# Fitting a nanobody to a CAT RNA binding domain

How can a binder cover greasy side chains while satisfying the charges and backbone groups beside them? That is the problem posed by this site on a CAT RNA binding domain-containing protein from Corynebacterium, where valines and a proline lie among acidic and basic residues. All structures here are computed, and every verdict on binding is a prediction, not a measurement.

Target: MKIVRVLNNNVVLATRDDGGEVVLTGWGLGFGKKAGQPVDKSKVKQVFVPEHGRNVDNMGSLLASLDLDYVDLATNLVDGVAGALIPHPESATVIALADHIQMSIKGRA

Starting nanobody: QVQLVESGGSLVQPGGSLRLSCAASGRTSSIIIMGWFRQAPGKEREFVAAINVVLDKPNYADSAKGRFTLSRDNTKNTVYLQMNSLKPDDTAVYYCAAMRNSFRGYYAGLFDYWGQGTQVTVSS

Co-folded model of the target and the binder:
């Protein structure tokens, strides 16, 4: 799995071995890395696949704008309710929730 | 669209072994996690084992640890469940399942795609 673009220290775009594009998050995942280098899989915390017809670069930019602590919190919250209340949760739900949490805590820019 | 096809379910004696296969086809690049659930008659569907196919990270239910092993064919979008030391309590329909998201829970509601199931019977 190879890096396509480093978005920040914690978020990269990568190509799977089967050619699919993914957004990867993880603490220090992008630090000191460049396009074409292999991904350090041991640092990957979460894998995001865009919905069909959506731009992987846009999803990556949204994730790069978020603190990974809020992404992690949103993931855990959706995970906790999806087992009981919400079938088939989407990546967009996690990202939207993380953005709302971040905006509520940090206020407006 | 993803299709999952299980194979390898059979009748075996206690202490025997089986290898289940699940082949994925269609938009397989959307799959992050593939795994196995099972359902015995009158019981709820329960998690057995799953692998993150992007990171090659397996996870096992407590009932499967030490007896069952996940593996995959890197070139065929196929996962295998090697089941050893089979017991009558392992009798169930085994379902392959796949998830487009990398959630941490292994609840059936998180899985987007399901196979038709393959029967495993361990005779007493």
């Amino acid at each position: 799995m190879k890096i396509v673009r480093v978005l920040n220290n914690n978020v990269v775009l990568a190509t799977r071995d089967d050619g699919g594009e993914v957004v990867l998050t993880g603490w220090g995942l992008g630090f000191g890395k460049k396009a074409g280098q292999p991904v350090d899989k041991s640092k990957v915390k979460q894998v995001f696949v865009p919905e069909h017809g959506r731009n992987v670069d846009n999803m990556g930019s949204l994730l790069a704008s978020l603190d990974l602590d809020y992404v992690d919190l949103a993931t855990n919250l959706v995970d906790g309710v999806a087992g009981a209340l919400i079938p088939h949760p989407e990546s967009a739900t996690v990202i939207a929730l993380a953005d709302h949490i971040q905006m509520s805590i940090k206020g407006r820019a | 669209q993803v299709q999952l096809v299980e194979s390898g379910g059979s009748l075996v004696q206690p202490g025997g072994s089986l290898r289940l296969s699940c082949a994925a086809s269609g938009r397989t690049s959307s799959i992050i996690i593939m795994g196995w659930f099972r359902q015995a008659p009158g019981k709820e569907r329960e998690f057995v084992a799953a692998i993150n196919v992007v990171l090659d990270k397996p996870n096992y239910a407590d009932s499967a640890k030490g007896r069952f092993t996940l593996s995959r064919d890197n070139t065929k979008n196929t996962v295998y469940l090697q089941m050893n030391s089979l017991k009558p309590d392992d009798t169930a329909v085994y379902y392959c399942a796949a998830m487009r998201n990398s959630f941490r829970g292994y609840y059936a509601g998180l899985f987007d795609y399901w196979g038709q199931g393959t029967q495993v019977t361990v005779s007493s």

Residues are numbered sequentially along each chain, not by an antibody scheme. Every mutation is in the nanobody, whose binding loops are CDR1, CDR2 and CDR3. Each mutant is compared with its parent, the best design so far.

## 1. Leu55→Met

Problem: Leu55 in CDR2 rests against target Lys41, Val44 and Val47. How does a more flexible methionine fare?

Solution: Predicted binding is weaker. Met55 meets the same residues, while binder Phe103 loses touch with target Thr75. Branched leucine may fit this patch more snugly.

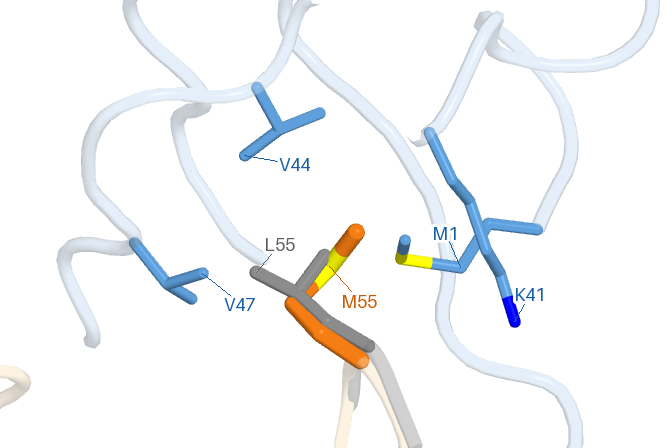
Leu55→Met beside target Lys41, Val44 and Val47, with the old side chain gray, the new one orange and target residues blue. Only one of the repeated predictions is pictured each time, with dashes for its possible hydrogen bonds; a bond that most other predictions lack is treated as absent in the text.

## 2. Asp112→Thr

Problem: Asp112 in CDR3 only grazes target His88. What follows from removing its charge?

Solution: The mutant scores above the parent and replaces it. Thr112 brushes target His88 and Glu90. Binder Arg100 gains a salt bridge to Glu90, and Asn101 also packs against that glutamate. Removing a nearby negative charge probably makes Glu90 easier to approach.

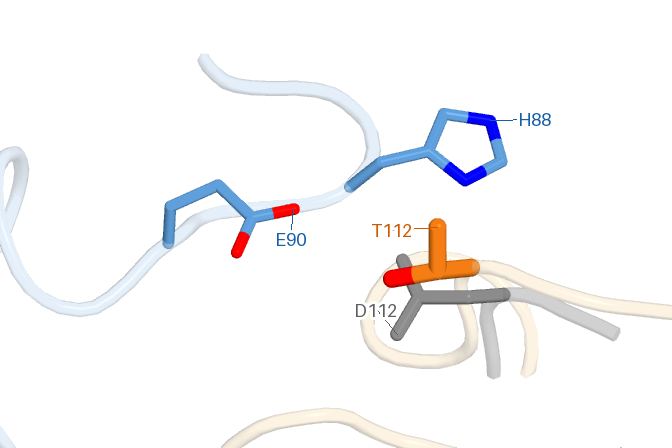
Asp112→Thr with target His88 and Glu90.

## 3. Ile32→Leu, Tyr107→Asn, Phe111→Arg

Problem: Ile32 in CDR1 covers target Val47 and Val49. In CDR3, Tyr107 skims target Asp79 and Phe111 has a backbone hydrogen bond with target His88. What happens when all three change?

Solution: The calculation strongly disfavors the mutant and finds no reliable pose. Altered packing on the valines or the loss of aromatic bulk could be responsible.

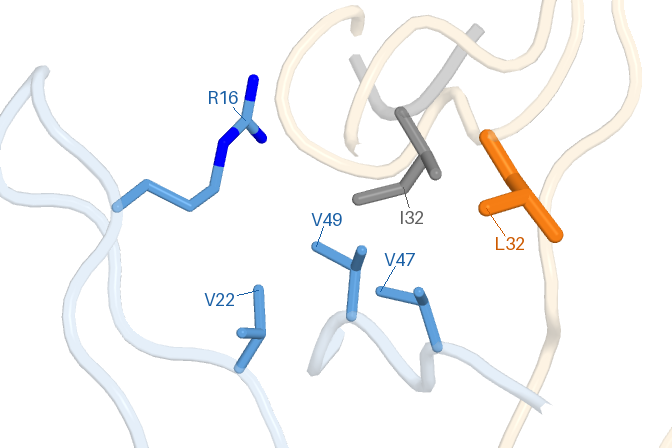
Ile32→Leu near target Arg16, Val47 and Val49.

## 4. Arg104→Tyr, Gly109→Asp

Problem: Arg104 in CDR3 forms a salt bridge with target Asp72, packs against Thr75 and hydrogen-bonds to Asn76 and, by its backbone, Asp79, though it sits near the like charge of Lys45. Gly109 pairs backbone to backbone with target His88. How do tyrosine and aspartate compare?

Solution: The predicted loss is large, and the complex becomes uncertain. Giving up a positive charge while adding a negative one may suit this acidic region poorly.

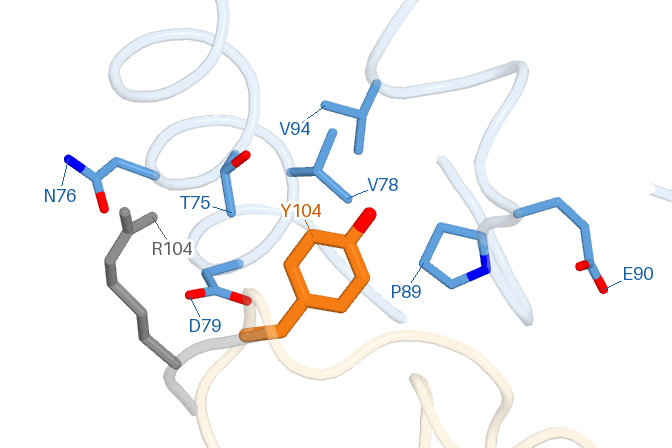
Arg104→Tyr, overlaid on the parent's pose, with target Thr75, Asn76 and Asp79.

## 5. Leu55→Gln, Asn101→Tyr

Problem: Leu55 covers target Lys41, Val44 and Val47. Asn101 in CDR3 lies against target Glu90 and hydrogen-bonds to Ser91 and the Pro89 backbone. What do glutamine and tyrosine bring?

Solution: This mutant scores far below the parent, without a dependable pose. Glutamine is a polar partner for valines, and tyrosine's hydroxyl may be hard to accommodate, but neither is tested alone.

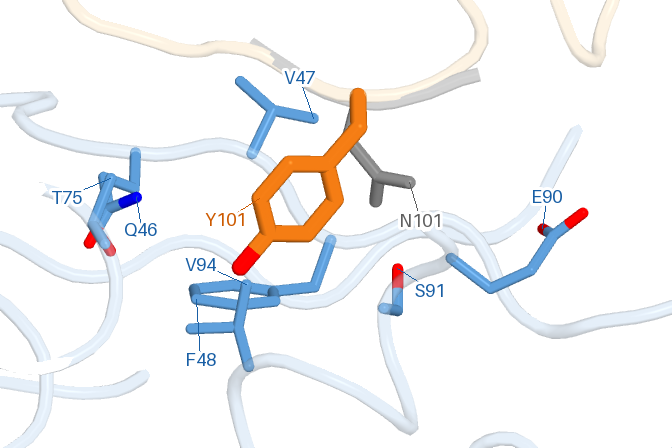
Asn101→Tyr among target Gln46, Phe48, Ser91 and Val94.

## 6. Asn101→Leu, Arg104→Gly, Gly109→Glu

Problem: Asn101 bonds to target Pro89 and Ser91, Arg104 to Asp72, Asn76 and Asp79, and Gly109 to His88. What comes of rewriting these CDR3 positions together?

Solution: The calculation disfavors the combination. Leu101 trades hydrogen bonds for packing against target Gln46, Phe48, Ser91 and Val94. Gly104 keeps only the backbone bond to Asp79, while Glu109 still pairs with His88 and touches Gly83. The new packing apparently fails to repay the lost polar contacts.

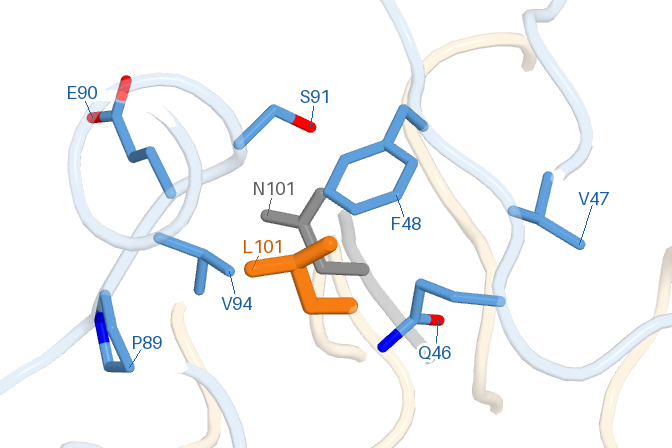
Asn101→Leu with target Gln46, Phe48, Ser91 and Val94.

## 7. Phe103→Leu

Problem: Phe103 in CDR3 nestles among target Thr75, Val78, Asp79, Pro89 and Val94. Does the ring matter?

Solution: Predicted binding is about the same, and the parent stays. Leu103 retains Thr75, Val78 and Pro89 but no longer packs against Asp79 or Val94. Hydrophobic bulk seems to matter more here than aromaticity.

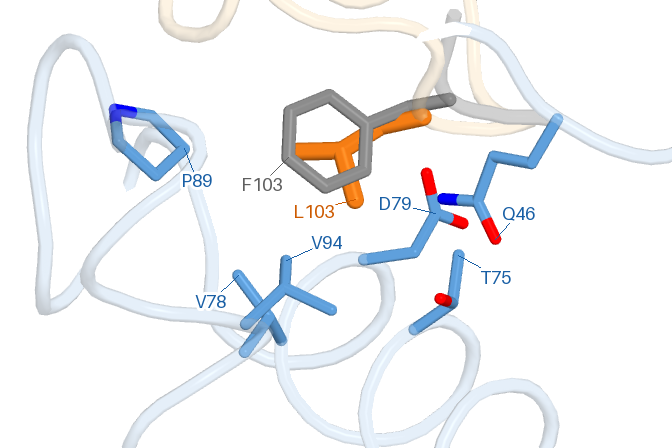
Phe103→Leu among target Thr75, Val78, Pro89 and Val94.

## 8. Arg104→Ser

Problem: Arg104 reaches target Asp72, Thr75, Asn76 and Asp79. How does a short polar side chain compare?

Solution: The result is a predicted loss. Ser104 hydrogen-bonds to Asn76 and Asp79, but the Asp72 salt bridge is gone, and binder Arg100 and Asn101 stop packing against target Glu90. In this parent, arginine's reach appears useful.

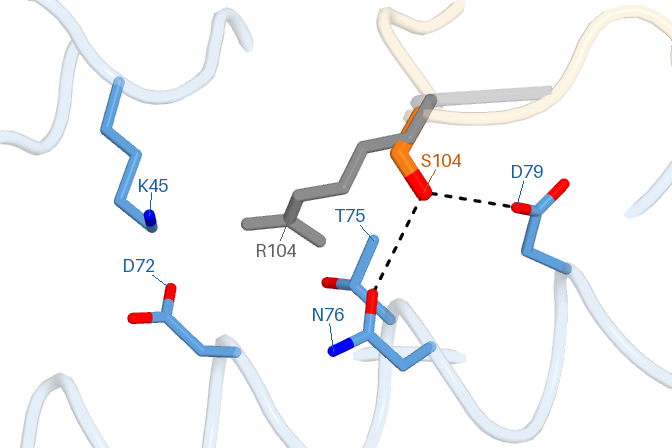
Arg104→Ser with target Asp72, Asn76 and Asp79.

## 9. Ser30→Val, Gly109→Leu

Problem: Ser30 in CDR1 lightly touches target Arg16 and Val49, and Gly109 pairs with the target His88 backbone. What does greasy bulk do at these spots?

Solution: Predicted binding is much weaker. Val30 remains peripheral, while Leu109 keeps the His88 bond and adds packing against target Pro87. Binder Arg100, however, loses its salt bridge to target Glu90. A shift in CDR3 may cost more than the added contact returns.

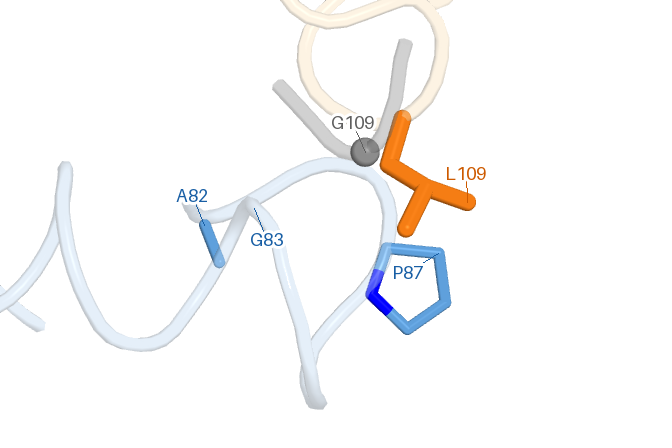
Gly109→Leu near target Ala82, Gly83 and Pro87.

## 10. Gly105→Ser

Problem: Gly105 in CDR3 bonds to target Asp79 through its backbone. What does a hydroxyl add?

Solution: The mutant scores level with the parent and is not kept. Ser105 adds a side-chain hydrogen bond to Asp79, while binder Arg100 packs less against target Glu90. The new bond may do little more than replace one to water.

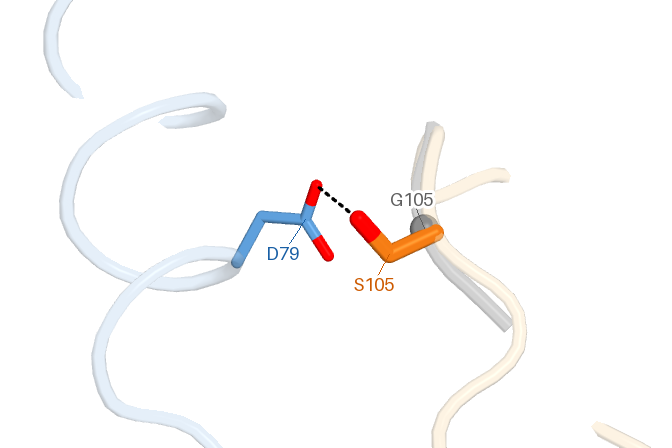
Gly105→Ser beside target Asp79.

## 11. Asn101→Phe, Arg104→Ser, Gly109→Glu

Problem: Asn101 still bonds to target Pro89 and Ser91, Arg104 to Asp72, Asn76 and Asp79, and Gly109 to His88. How does this set of replacements fare?

Solution: The calculation favors it, and it becomes the parent. Phe101 spreads over target Gln46, Phe48, Glu90, Ser91 and Val94. Ser104 bonds to Asp79, Glu109 touches Gly83, and binder Ser102 switches its bond from target Val47 to Gln46. Since Ser104 alone is disfavored and Glu109 also appears in mutant 6, the ring filling a partly greasy surface is a plausible cause, though no mutant isolates it.

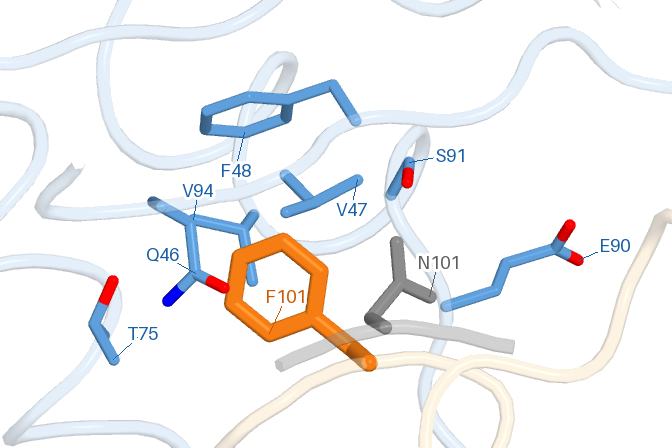
Asn101→Phe among target Gln46, Phe48, Glu90, Ser91 and Val94.

## 12. Ile32→Glu, Phe101→Leu, Glu109→Phe

Problem: Ile32 covers target Val47 and Val49, Phe101 spans the surface around Phe48 and Val94, and Glu109 touches Gly83. What if charge and ring are redistributed?

Solution: Predicted binding falls sharply, and no trustworthy pose emerges. Placing a carboxylate against valines is likely costly, and the smaller Leu101 may add to the loss.

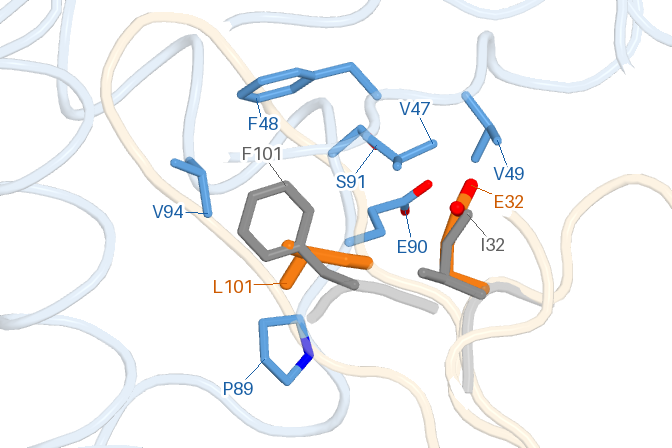
Phe101→Leu and Ile32→Glu, overlaid on the parent's pose, with target Val47, Phe48, Val49 and Val94.

## 13. Ser30→Gly, Ile32→Leu, Phe111→Asn

Problem: Ser30 skims target Val49, Ile32 rests on Val47 and Val49, and the Phe111 backbone bonds to target His88. How does the interface respond?

Solution: The mutant scores far below the parent, with its placement unresolved. Like mutant 3, it alters both Ile32 and Phe111, which suggests that at least one helps hold the loops in position.

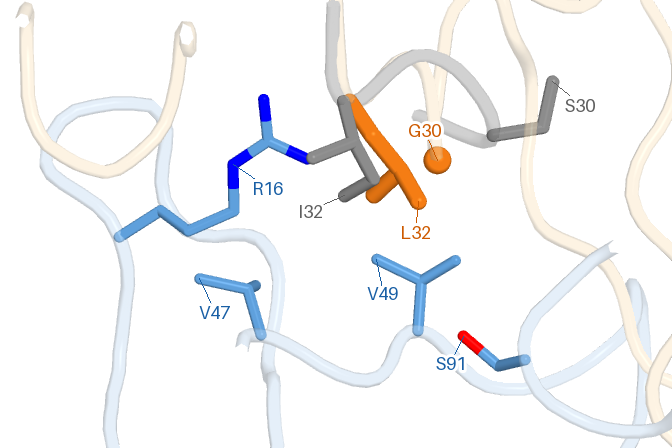
Ile32→Leu and Ser30→Gly, overlaid on the parent's pose, with target Arg16, Val47 and Val49.

## 14. Ser29→Trp, Asn52→Trp, Val54→Leu

Problem: The Ser29 backbone in CDR1 bonds to target Arg16. In CDR2, Asn52 has no lasting target contact and Val54 lies against target Met1 and Val47. What do larger side chains do?

Solution: A large predicted loss follows, with no convincing pose. The added bulk may crowd the loops where they meet the target's strands.

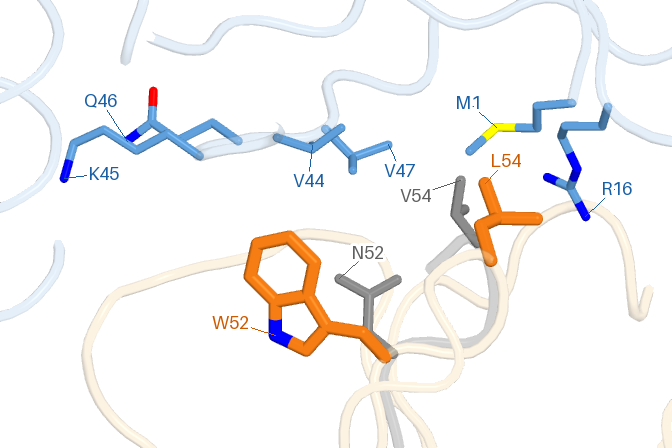
Val54→Leu and Asn52→Trp near target Met1, Arg16 and Val47.

## 15. Arg27→Lys, Ile31→Gly, Ser104→Thr

Problem: In CDR1, Arg27 leans on target His52 and Ile31 grazes Arg16, while Ser104 in CDR3 bonds to target Asp79. What is the effect of two conservative swaps and a glycine?

Solution: The mutant is strongly disfavored, and the calculation cannot place it with confidence. Glycine might loosen CDR1, but the parent's contacts offer no clear explanation.

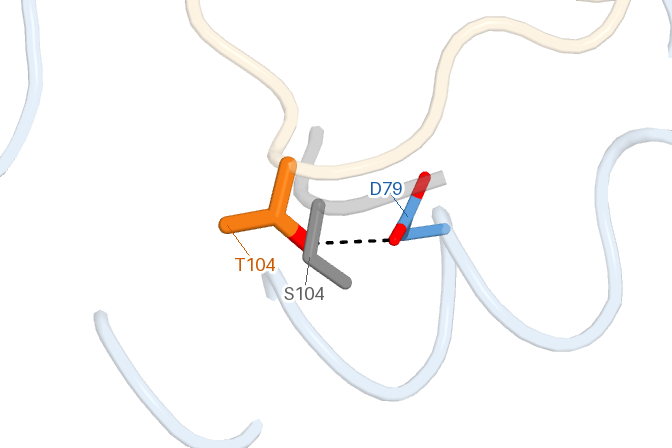
Ser104→Thr beside target Asp79.

## 16. Ile32→Tyr, Glu109→Leu, Leu110→Val

Problem: Ile32 covers target Val47 and Val49, Glu109 meets Gly83, and Leu110 in CDR3 packs against target Ala82 and Pro89. How do different shapes fit?

Solution: Predicted binding is far weaker and the pose is uncertain. Tyrosine may be too large for the valine patch, or Val110 too short to reach its partners.

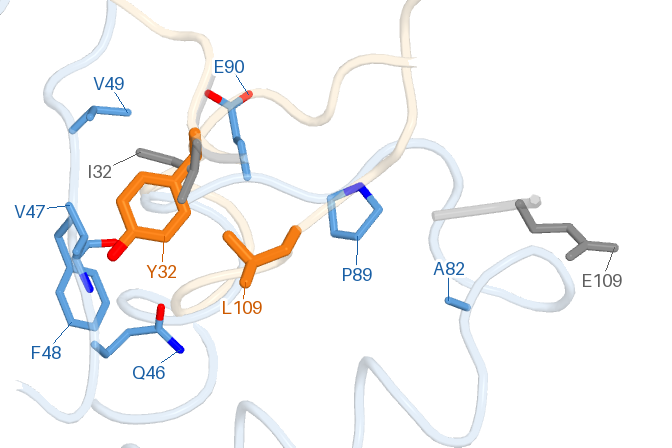
Ile32→Tyr and Glu109→Leu, overlaid on the parent's pose, with target Val47, Val49, Ala82 and Pro89.

## 17. Gly105→Ser, Glu109→Pro

Problem: The Gly105 backbone bonds to target Asp79, and Glu109 touches target Gly83. What happens when CDR3 is given less freedom?

Solution: The pair brings a predicted gain and is carried forward. Ser105 adds its hydroxyl bond to Asp79, Pro109 sits lightly by target Ala82, Gly83 and His88, and binder Tyr107 now packs against Ala82. Ser105 alone is neutral in an earlier parent, so proline may help by stiffening the loop or removing a charge, though the two could cooperate.

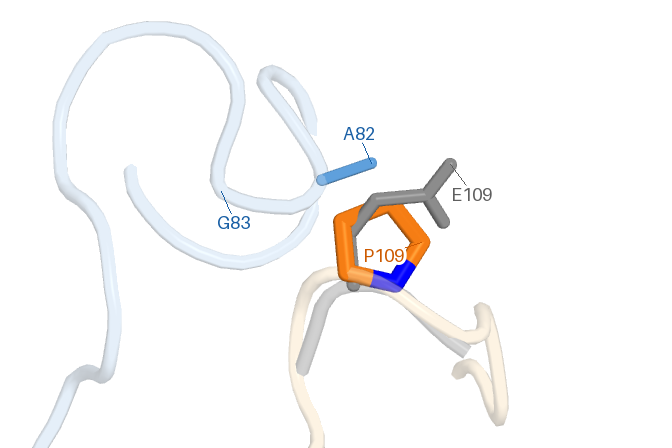
Glu109→Pro near target Ala82 and Gly83.

## 18. Ser102→Asp, Tyr107→Arg, Ala108→Pro

Problem: In CDR3, the Ser102 backbone bonds to target Gln46, Tyr107 rests on target Ala82, and Ala108 makes no persistent contact. What do two charges and another proline do?

Solution: Predicted binding is stronger, making this the new parent. Asp102 keeps the Gln46 bond, and Arg107 hydrogen-bonds to the backbone of target Asp79 and Ala82. Pro108 has no steady partner. Arginine suits the exposed carbonyls near a helix end and proline may brace the loop, but their contributions cannot be separated.

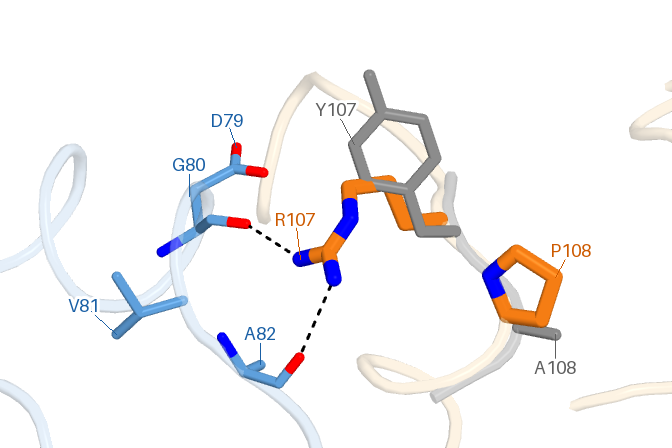
Tyr107→Arg and Ala108→Pro with target Asp79, Gly80, Val81 and Ala82.

## 19. Asp102→His, Pro109→Trp

Problem: Asp102 bonds to target Gln46 by its backbone, and Pro109 skims target Ala82, Gly83, His88 and Pro89. How do aromatic rings compare?

Solution: The prediction is essentially unchanged, so the parent stays. His102 keeps the backbone bond and Trp109 packs against target Gly83 and Ala84. Binder Arg107 loses its bonds to the target backbone and Leu110 leaves Ala82, so gains and losses may cancel.

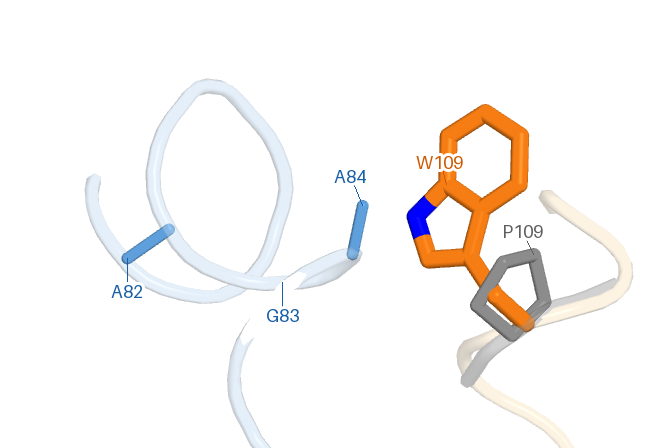
Pro109→Trp beside target Ala82, Gly83 and Ala84.

## What the predictions favor

Mutant 18 is the best design, scoring far above the start with a confidently predicted interface. It carries Asn101→Phe, Ser102→Asp, Arg104→Ser, Gly105→Ser, Tyr107→Arg, Ala108→Pro, Gly109→Pro and Asp112→Thr, all in CDR3.

Final nanobody: QVQLVESGGSLVQPGGSLRLSCAASGRTSSIIIMGWFRQAPGKEREFVAAINVVLDKPNYADSAKGRFTLSRDNTKNTVYLQMNSLKPDDTAVYYCAAMRFDFSSYRPPLFTYWGQGTQVTVSS

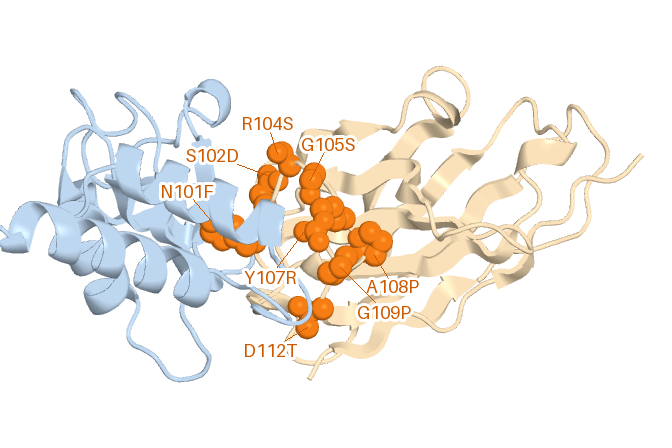
The final complex, with the target pale blue, the binder pale orange and side chains that differ from the start as orange spheres.

The predictions favor a hydrophobic center in CDR3: phenylalanine at 101 against target Phe48 and Val94, and phenylalanine or leucine at 103 against Thr75 and Val78. Branched aliphatic residues at binder positions 32, 54 and 55 cover the strand around target Val47, and Leu110 covers Ala82.

Around this center, the favored design pairs binder Asp56 with target Lys41 and Arg100 with Glu90, helped by a neutral residue at 112. Binder Ser104, Ser105 and Arg107 supply hydrogen bonds around target Asp79, and prolines at 108 and 109 may steady the loop.

The predictions argue against an acid at 112, methionine at 55, and shortening Arg104 to serine on its own. Every mutant that alters Ile32 or Phe111, or adds tryptophans to CDR1 and CDR2, loses its pose, although each carries other mutations too. Extra contacts at the rim bring no predicted gain when they displace existing ones.